Designing a minibinder for a Nocardioides DUF4240 protein

The target is a DUF4240 domain-containing protein from unclassified Nocardioides: MERSCSGGATDGDRRQAHALKRALAGLDADEVADFHRTLVRVSRTLYTREIAGEADALCLPGLGLGDDLFTDFRSWVIAHGQAAYDGVRADPSLLAAFPDIERGCGRGEPFGEAALDVYLRKTGRTAARSGLPVLEPSRPPKA

The starting minibinder is: MKKKRKKKEEENWNMFVWLLMILAKDEGIPQEEVERRLRKVLENEGYENKEEIIEEFRKIYKQ

Modelled complex:
């Protein structure tokens, strides 16, 4: 089946998310929830105007990313690991040098959803029913 | 080490270790508990070099 539209994950992105889900499957449900809360917190540190501006310019010049795609983009940055995460936080212009950045919009959805997928499988409960945070942040006030 | 045949999979693993490290520091979960969770993951995945991986986690955690 064709991957979803322009922001869709590649086969490599899906394999990465599968590997993460396999790793999390070895943990108890509460431990998976802890991992998810950490992912949400880390994702929120990338919710800045500077990073959004770079992502907009690189992915959808003139149009900009919507909230869902920017959420998936931040998950994709995190999926590159600590060195990439730290670098982008310190200097968002490094996003232009990311491998495959021209295909990077919306690619992080499977990775970003991995822990909640495992949690649902273990407990039968969604994030909403369990009071777990979601990756899409509330919008912080400017300044 | 039998689980190090794929470079891409190794990079994903380093990311998982990184997120567990942040969990330990930011949530106030004792390092020993995070190590126990990491060991559970390694055992479930069938890694044979678990102690080497745990030692790398400890180096990252101290930073």

All structures and changes in binding described here are computed predictions, not laboratory measurements.

What does N to D at position 12 do to the starting binder? N12, in the first helix, rests against target Q16 and forms a hydrogen bond with it.

Result: The mutant scores above the starting design and becomes the parent sequence, the best design so far and the basis for further replacements. D12 keeps the hydrogen bond, while binder L19 now meets target I78 and binder L20 meets target F35. The helix may sit better, though the contact at position 12 does not itself explain the gain.

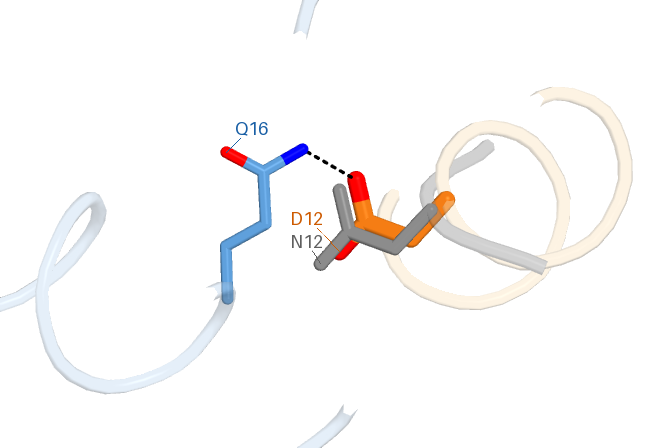
N to D at position 12 beside target Q16, with the old side chain gray, the new one orange and the target blue. Dashes in these pictures mark polar contacts in a single prediction; the discussion ignores those that don't recur across predictions.

What happens with V to I at position 17 together with R to L at position 37? V17 has no lasting contact with the target. R37, in the second helix, lies against target L27 and forms salt bridges with E31 and D34.

Result: This mutant scores far below the parent sequence, and no reliable complex is predicted. Leucine cannot pair with acidic residues, which is a plausible cause, but the two replacements are not tested separately.

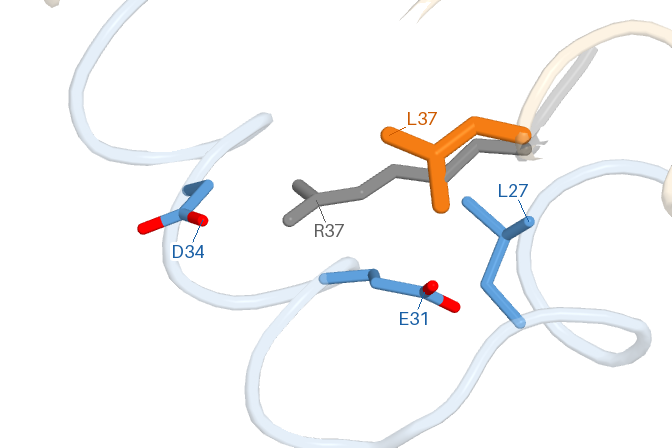
R to L at position 37, with target L27, E31 and D34.

How does F to W at position 16 fare? F16, in the first helix, sits in a hydrophobic patch made of target L20, A23, L24 and F35.

Result: With tryptophan here, the design scores far below the parent sequence and cannot be placed with confidence. The patch probably lacks room for the larger ring system.

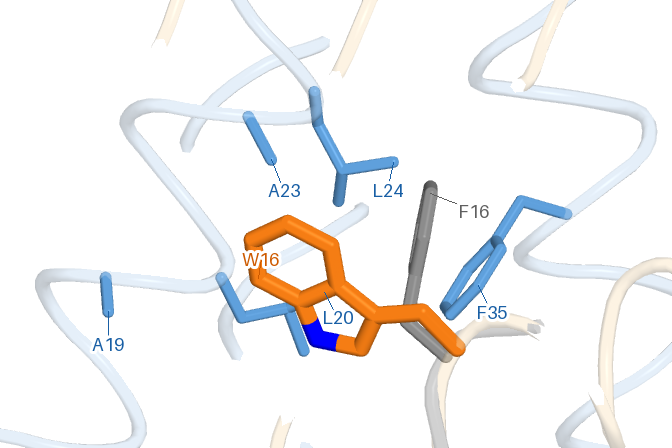
F to W at position 16, with target L20, A23, L24 and F35.

What about its neighbor, with M to F at position 15? In the parent sequence, M15 touches target G81 and F111.

Result: The mutant scores below the parent sequence. F15 keeps target F111 but trades G81 for Q16. Binder L19 loses target I78, and binder E45 loses its hydrogen bond to the backbone of target A23. A rigid ring may fit less well than flexible methionine.

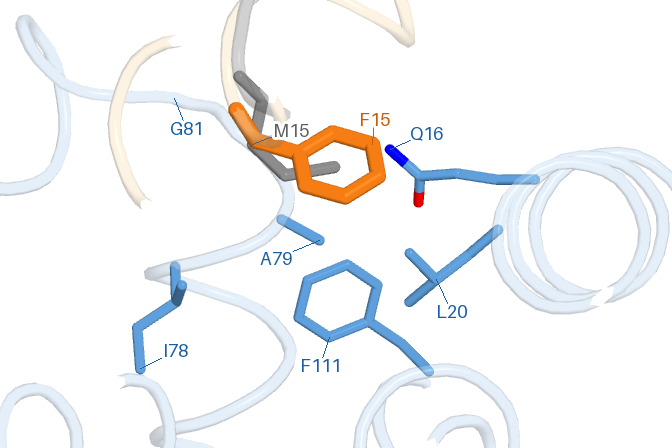
M to F at position 15, with target Q16, G81 and F111.

What if the same site takes a charge, through M to K at position 15? This again removes the methionine that lies against target G81 and F111.

Result: Lysine also scores below the parent sequence. K15 contacts target H80 instead, and binder L19 picks up F111. Flexibility alone seems insufficient, perhaps because a charged tip is poorly suited to the nonpolar spot that methionine fills.

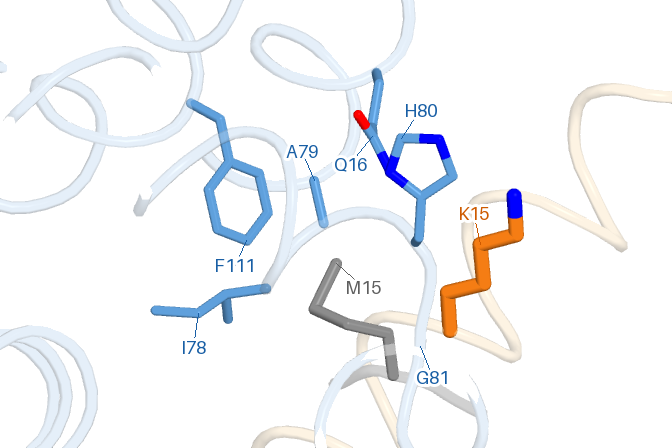
M to K at position 15, with target H80, G81 and F111.

What is the effect of E to Q at position 27? E27, late in the first helix, forms a salt bridge with target R41.

Result: The mutant scores about level with the parent sequence and is not kept. Q27 leans on target D34 and makes hydrogen bonds to its backbone and to T38. Binder D26 takes over the salt bridge with R41, which may help offset the loss.

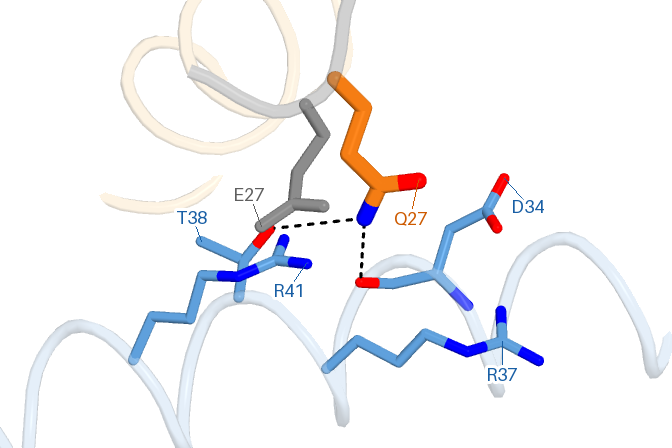
E to Q at position 27, with target D34, T38 and R41.

How does the binder respond to L to W at position 20? Its L20, in the first helix, rests on target F35.

Result: It scores far below the parent sequence, with no dependable placement on the target. Tryptophan is hydrophobic too, so its bulk or shape is the likelier problem.

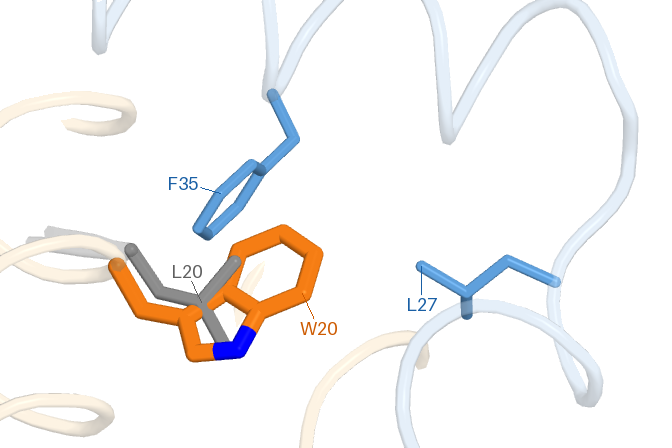
L to W at position 20, with target L27 and F35.

What comes of combining M to K at position 15 with L to K at position 20? M15 contacts target G81 and F111, and binder L20 contacts target F35.

Result: The pair scores far below the parent sequence, and the arrangement of the complex is uncertain. K15 alone does less damage, suggesting that a charge facing target F35 adds a penalty.

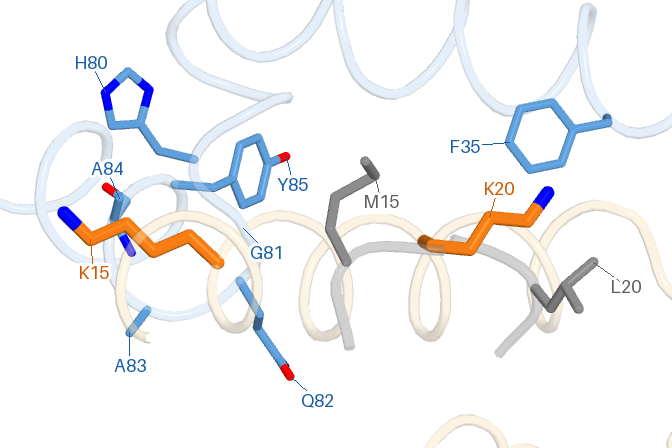
M to K at position 15 and L to K at position 20, laid onto the parent sequence's pose, with target F35, H80 and G81.

How do L to V at position 20 and R to N at position 36 act together? Binder L20 lies on target F35, while R36, in the second helix, forms a salt bridge with target E31.

Result: This mutant, too, scores far below the parent sequence and yields no trustworthy complex. Valine may be too short to reach F35, and asparagine cannot form a salt bridge. Either replacement, or both, could be responsible.

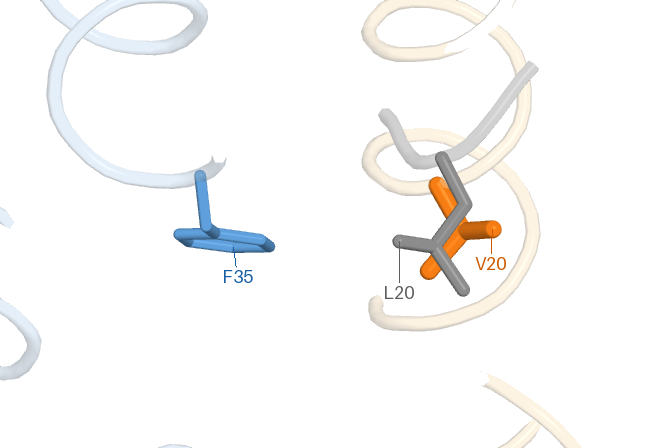
L to V at position 20, with target F35.

What does I to T at position 29 do? I29 sits in the loop between the first two helices and touches target D34.

Result: Threonine scores far below the parent sequence. T29 makes no consistent target contact, and binder L19 and L20 lose target I78 and F35, respectively. The larger, nonpolar isoleucine may help hold the first helix in position.

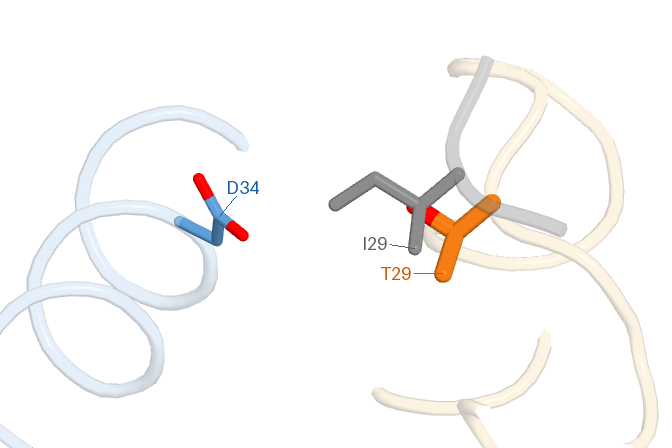
I to T at position 29, with target D34.

What follows from M to Q at position 15 plus E to M at position 45? M15 meets target G81 and F111. E45, in the second helix, has a salt bridge with target R22 and a hydrogen bond to the backbone of A23.

Result: The combination scores below the parent sequence. Q15 makes hydrogen bonds to target Q16 and the A79 backbone, M45 lies against target R22 and A23, and binder N44 bonds to the R22 backbone. However, binder L19 and L20 come away from target I78 and F35. That lost packing may outweigh the new bonds, though neither replacement can be singled out.

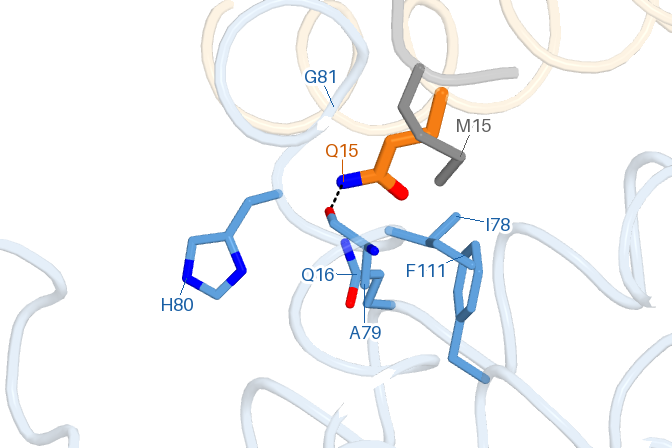
M to Q at position 15, with target Q16, A79, G81 and F111.

What happens with D to Q at position 26 and E to R at position 33? D26, in the first helix, touches target R41. E33, in the second, sits close to the like-charged target E31.

Result: Together they score far below the parent sequence, leaving the binder's placement unresolved. Losing an acid near R41, or adding an arginine near binder R36 and R37, might cost more than any relief of repulsion, but there are no reliable contacts to tell.

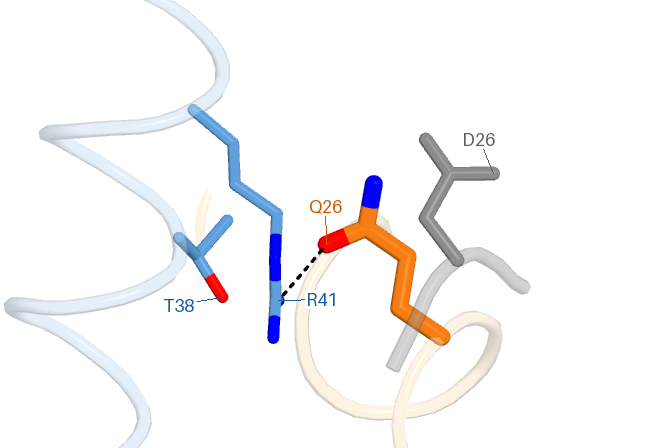
D to Q at position 26, with target T38 and R41.

How does a swap of isomers, L to I at position 19, turn out? L19, in the first helix, spans target F35 and I78.

Result: The mutant scores below the parent sequence. I19 keeps F35 but touches T38 in place of I78, and binder L20 loses F35. Branching closer to the backbone appears to disturb the fit.

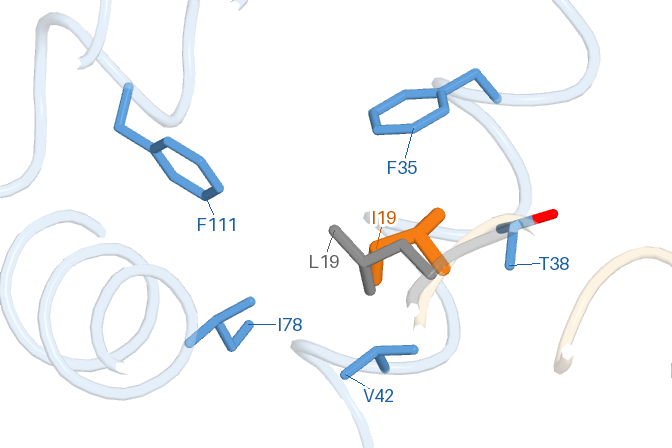
L to I at position 19, with target F35, T38 and I78.

What about I to N at position 22 along with Y to W at position 61? I22, in the first helix, lies against target T38 and V42. Y61, in the third, has no regular contact with the target.

Result: This mutant scores above the parent sequence, and both replacements carry forward. N22 retains V42, and W61 stays out of steady contact. Binder M15 gains target A79, binder N44 bonds to the backbone of target R22, and binder L23 loses target T38. These shifts neither clearly explain the gain nor show which replacement provides it.

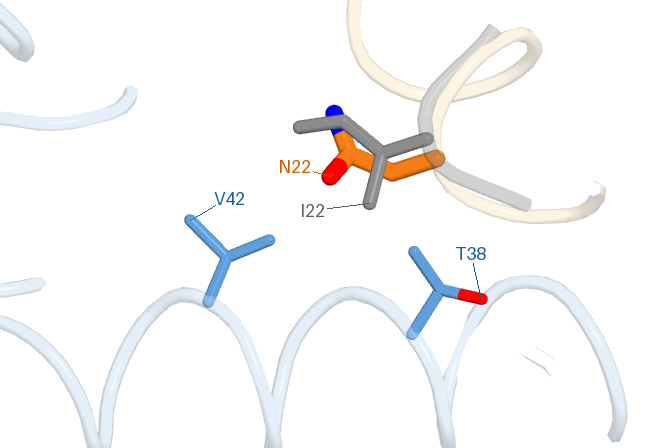
I to N at position 22, with target T38 and V42.

What does N to F at position 44 change? N44, in the second helix, touches target G26 and makes a hydrogen bond to the backbone of R22.

Result: Phenylalanine scores below the parent sequence. F44 lies on target A25 and G26. Binder L19 gains target V42, while binder M15 and I29 lose target A79 and D34. Packing against such small residues may not repay the lost hydrogen bond.

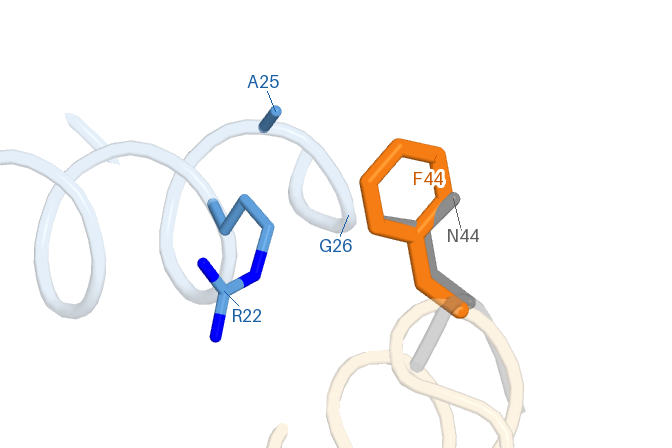
N to F at position 44, with target R22, A25 and G26.

How does L to M at position 23 fare? In the parent sequence, L23 of the first helix touches target D34.

Result: The mutant scores far above the parent sequence and takes its place. M23 reaches target D34, F35 and T38. Nearby, binder N22 gains a hydrogen bond to target R41, and binder D26 and E27 settle against target T38 and D34, although binder M15 and I29 lose A79 and D34. The longer, unbranched methionine probably reaches F35 more easily and lets the helices fit more closely.

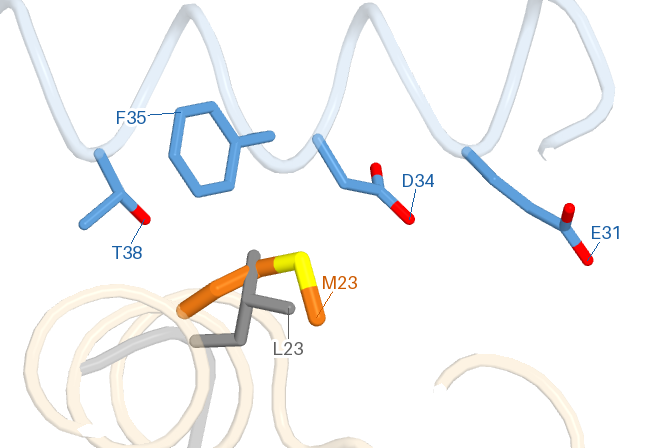
L to M at position 23, with target D34, F35 and T38.

What is the effect of K to G at position 4? K4, near the start of the first helix, has no persistent target contact.

Result: The mutant scores about the same as the parent sequence, which stays unchanged. G4 makes no steady contact either, so this position probably contributes little to the interface.

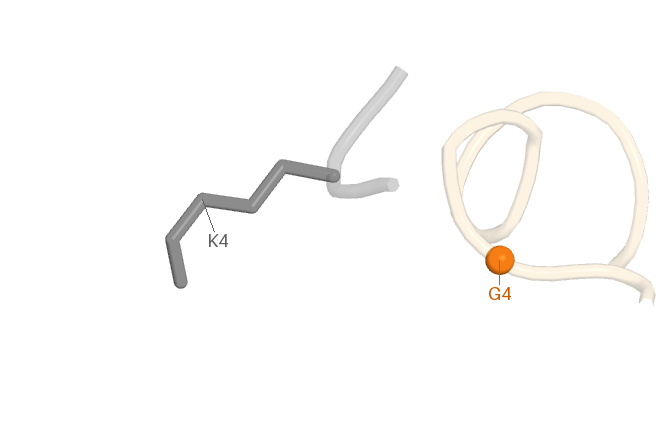
K to G at position 4, with the earlier binder laid onto the new pose.

The best design carries N to D at position 12, I to N at position 22, L to M at position 23 and Y to W at position 61. It scores far above the starting design, and its interface is predicted with confidence.

Its sequence is: MKKKRKKKEEEDWNMFVWLLMNMAKDEGIPQEEVERRLRKVLENEGYENKEEIIEEFRKIWKQ

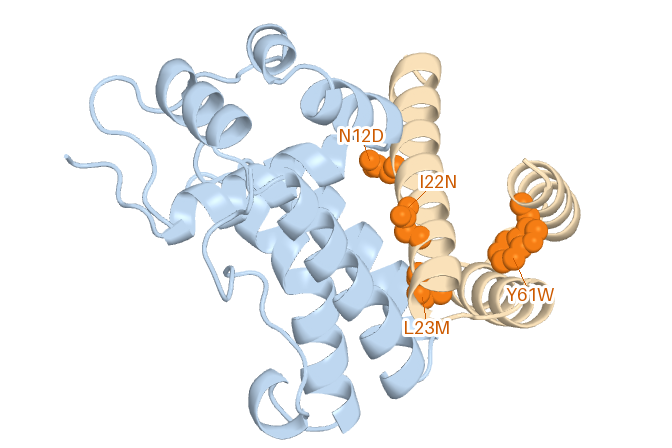
The final complex, with the target pale blue, the binder pale orange and the side chains that differ from the start as orange spheres.

For this target, the predictions favor a helix with a closely fitted hydrophobic face. Binder F16, L19, L20 and M23 gather around target F35, M15 covers target G81 and F111, and W18, which is never varied, lies against target V42, I78 and Y85. Shape matters as well as hydrophobicity: methionine is preferred at positions 15 and 23, phenylalanine at 16 and leucine at 19 and 20, with isoleucine at loop position 29 as a likely support.

Around that face, the predictions favor polar partners. Binder D12 bonds to target Q16, binder N22 and D26 engage target R41, and binder N44 and E45 bond to the target backbone at R22 and A23. Basic R37 and K40 on the binder meet the target's acidic D28, E31 and D34. Most of these pairings are not tested alone, and position 27 tolerates a neutral amide. The predictions argue against tryptophan at 16 or 20, phenylalanine at 15 or 44, lysine on the hydrophobic face, isoleucine at 19 and threonine at 29. Less certainly, since the evidence comes from paired replacements, they also argue against removing the charges at 26, 36 and 37.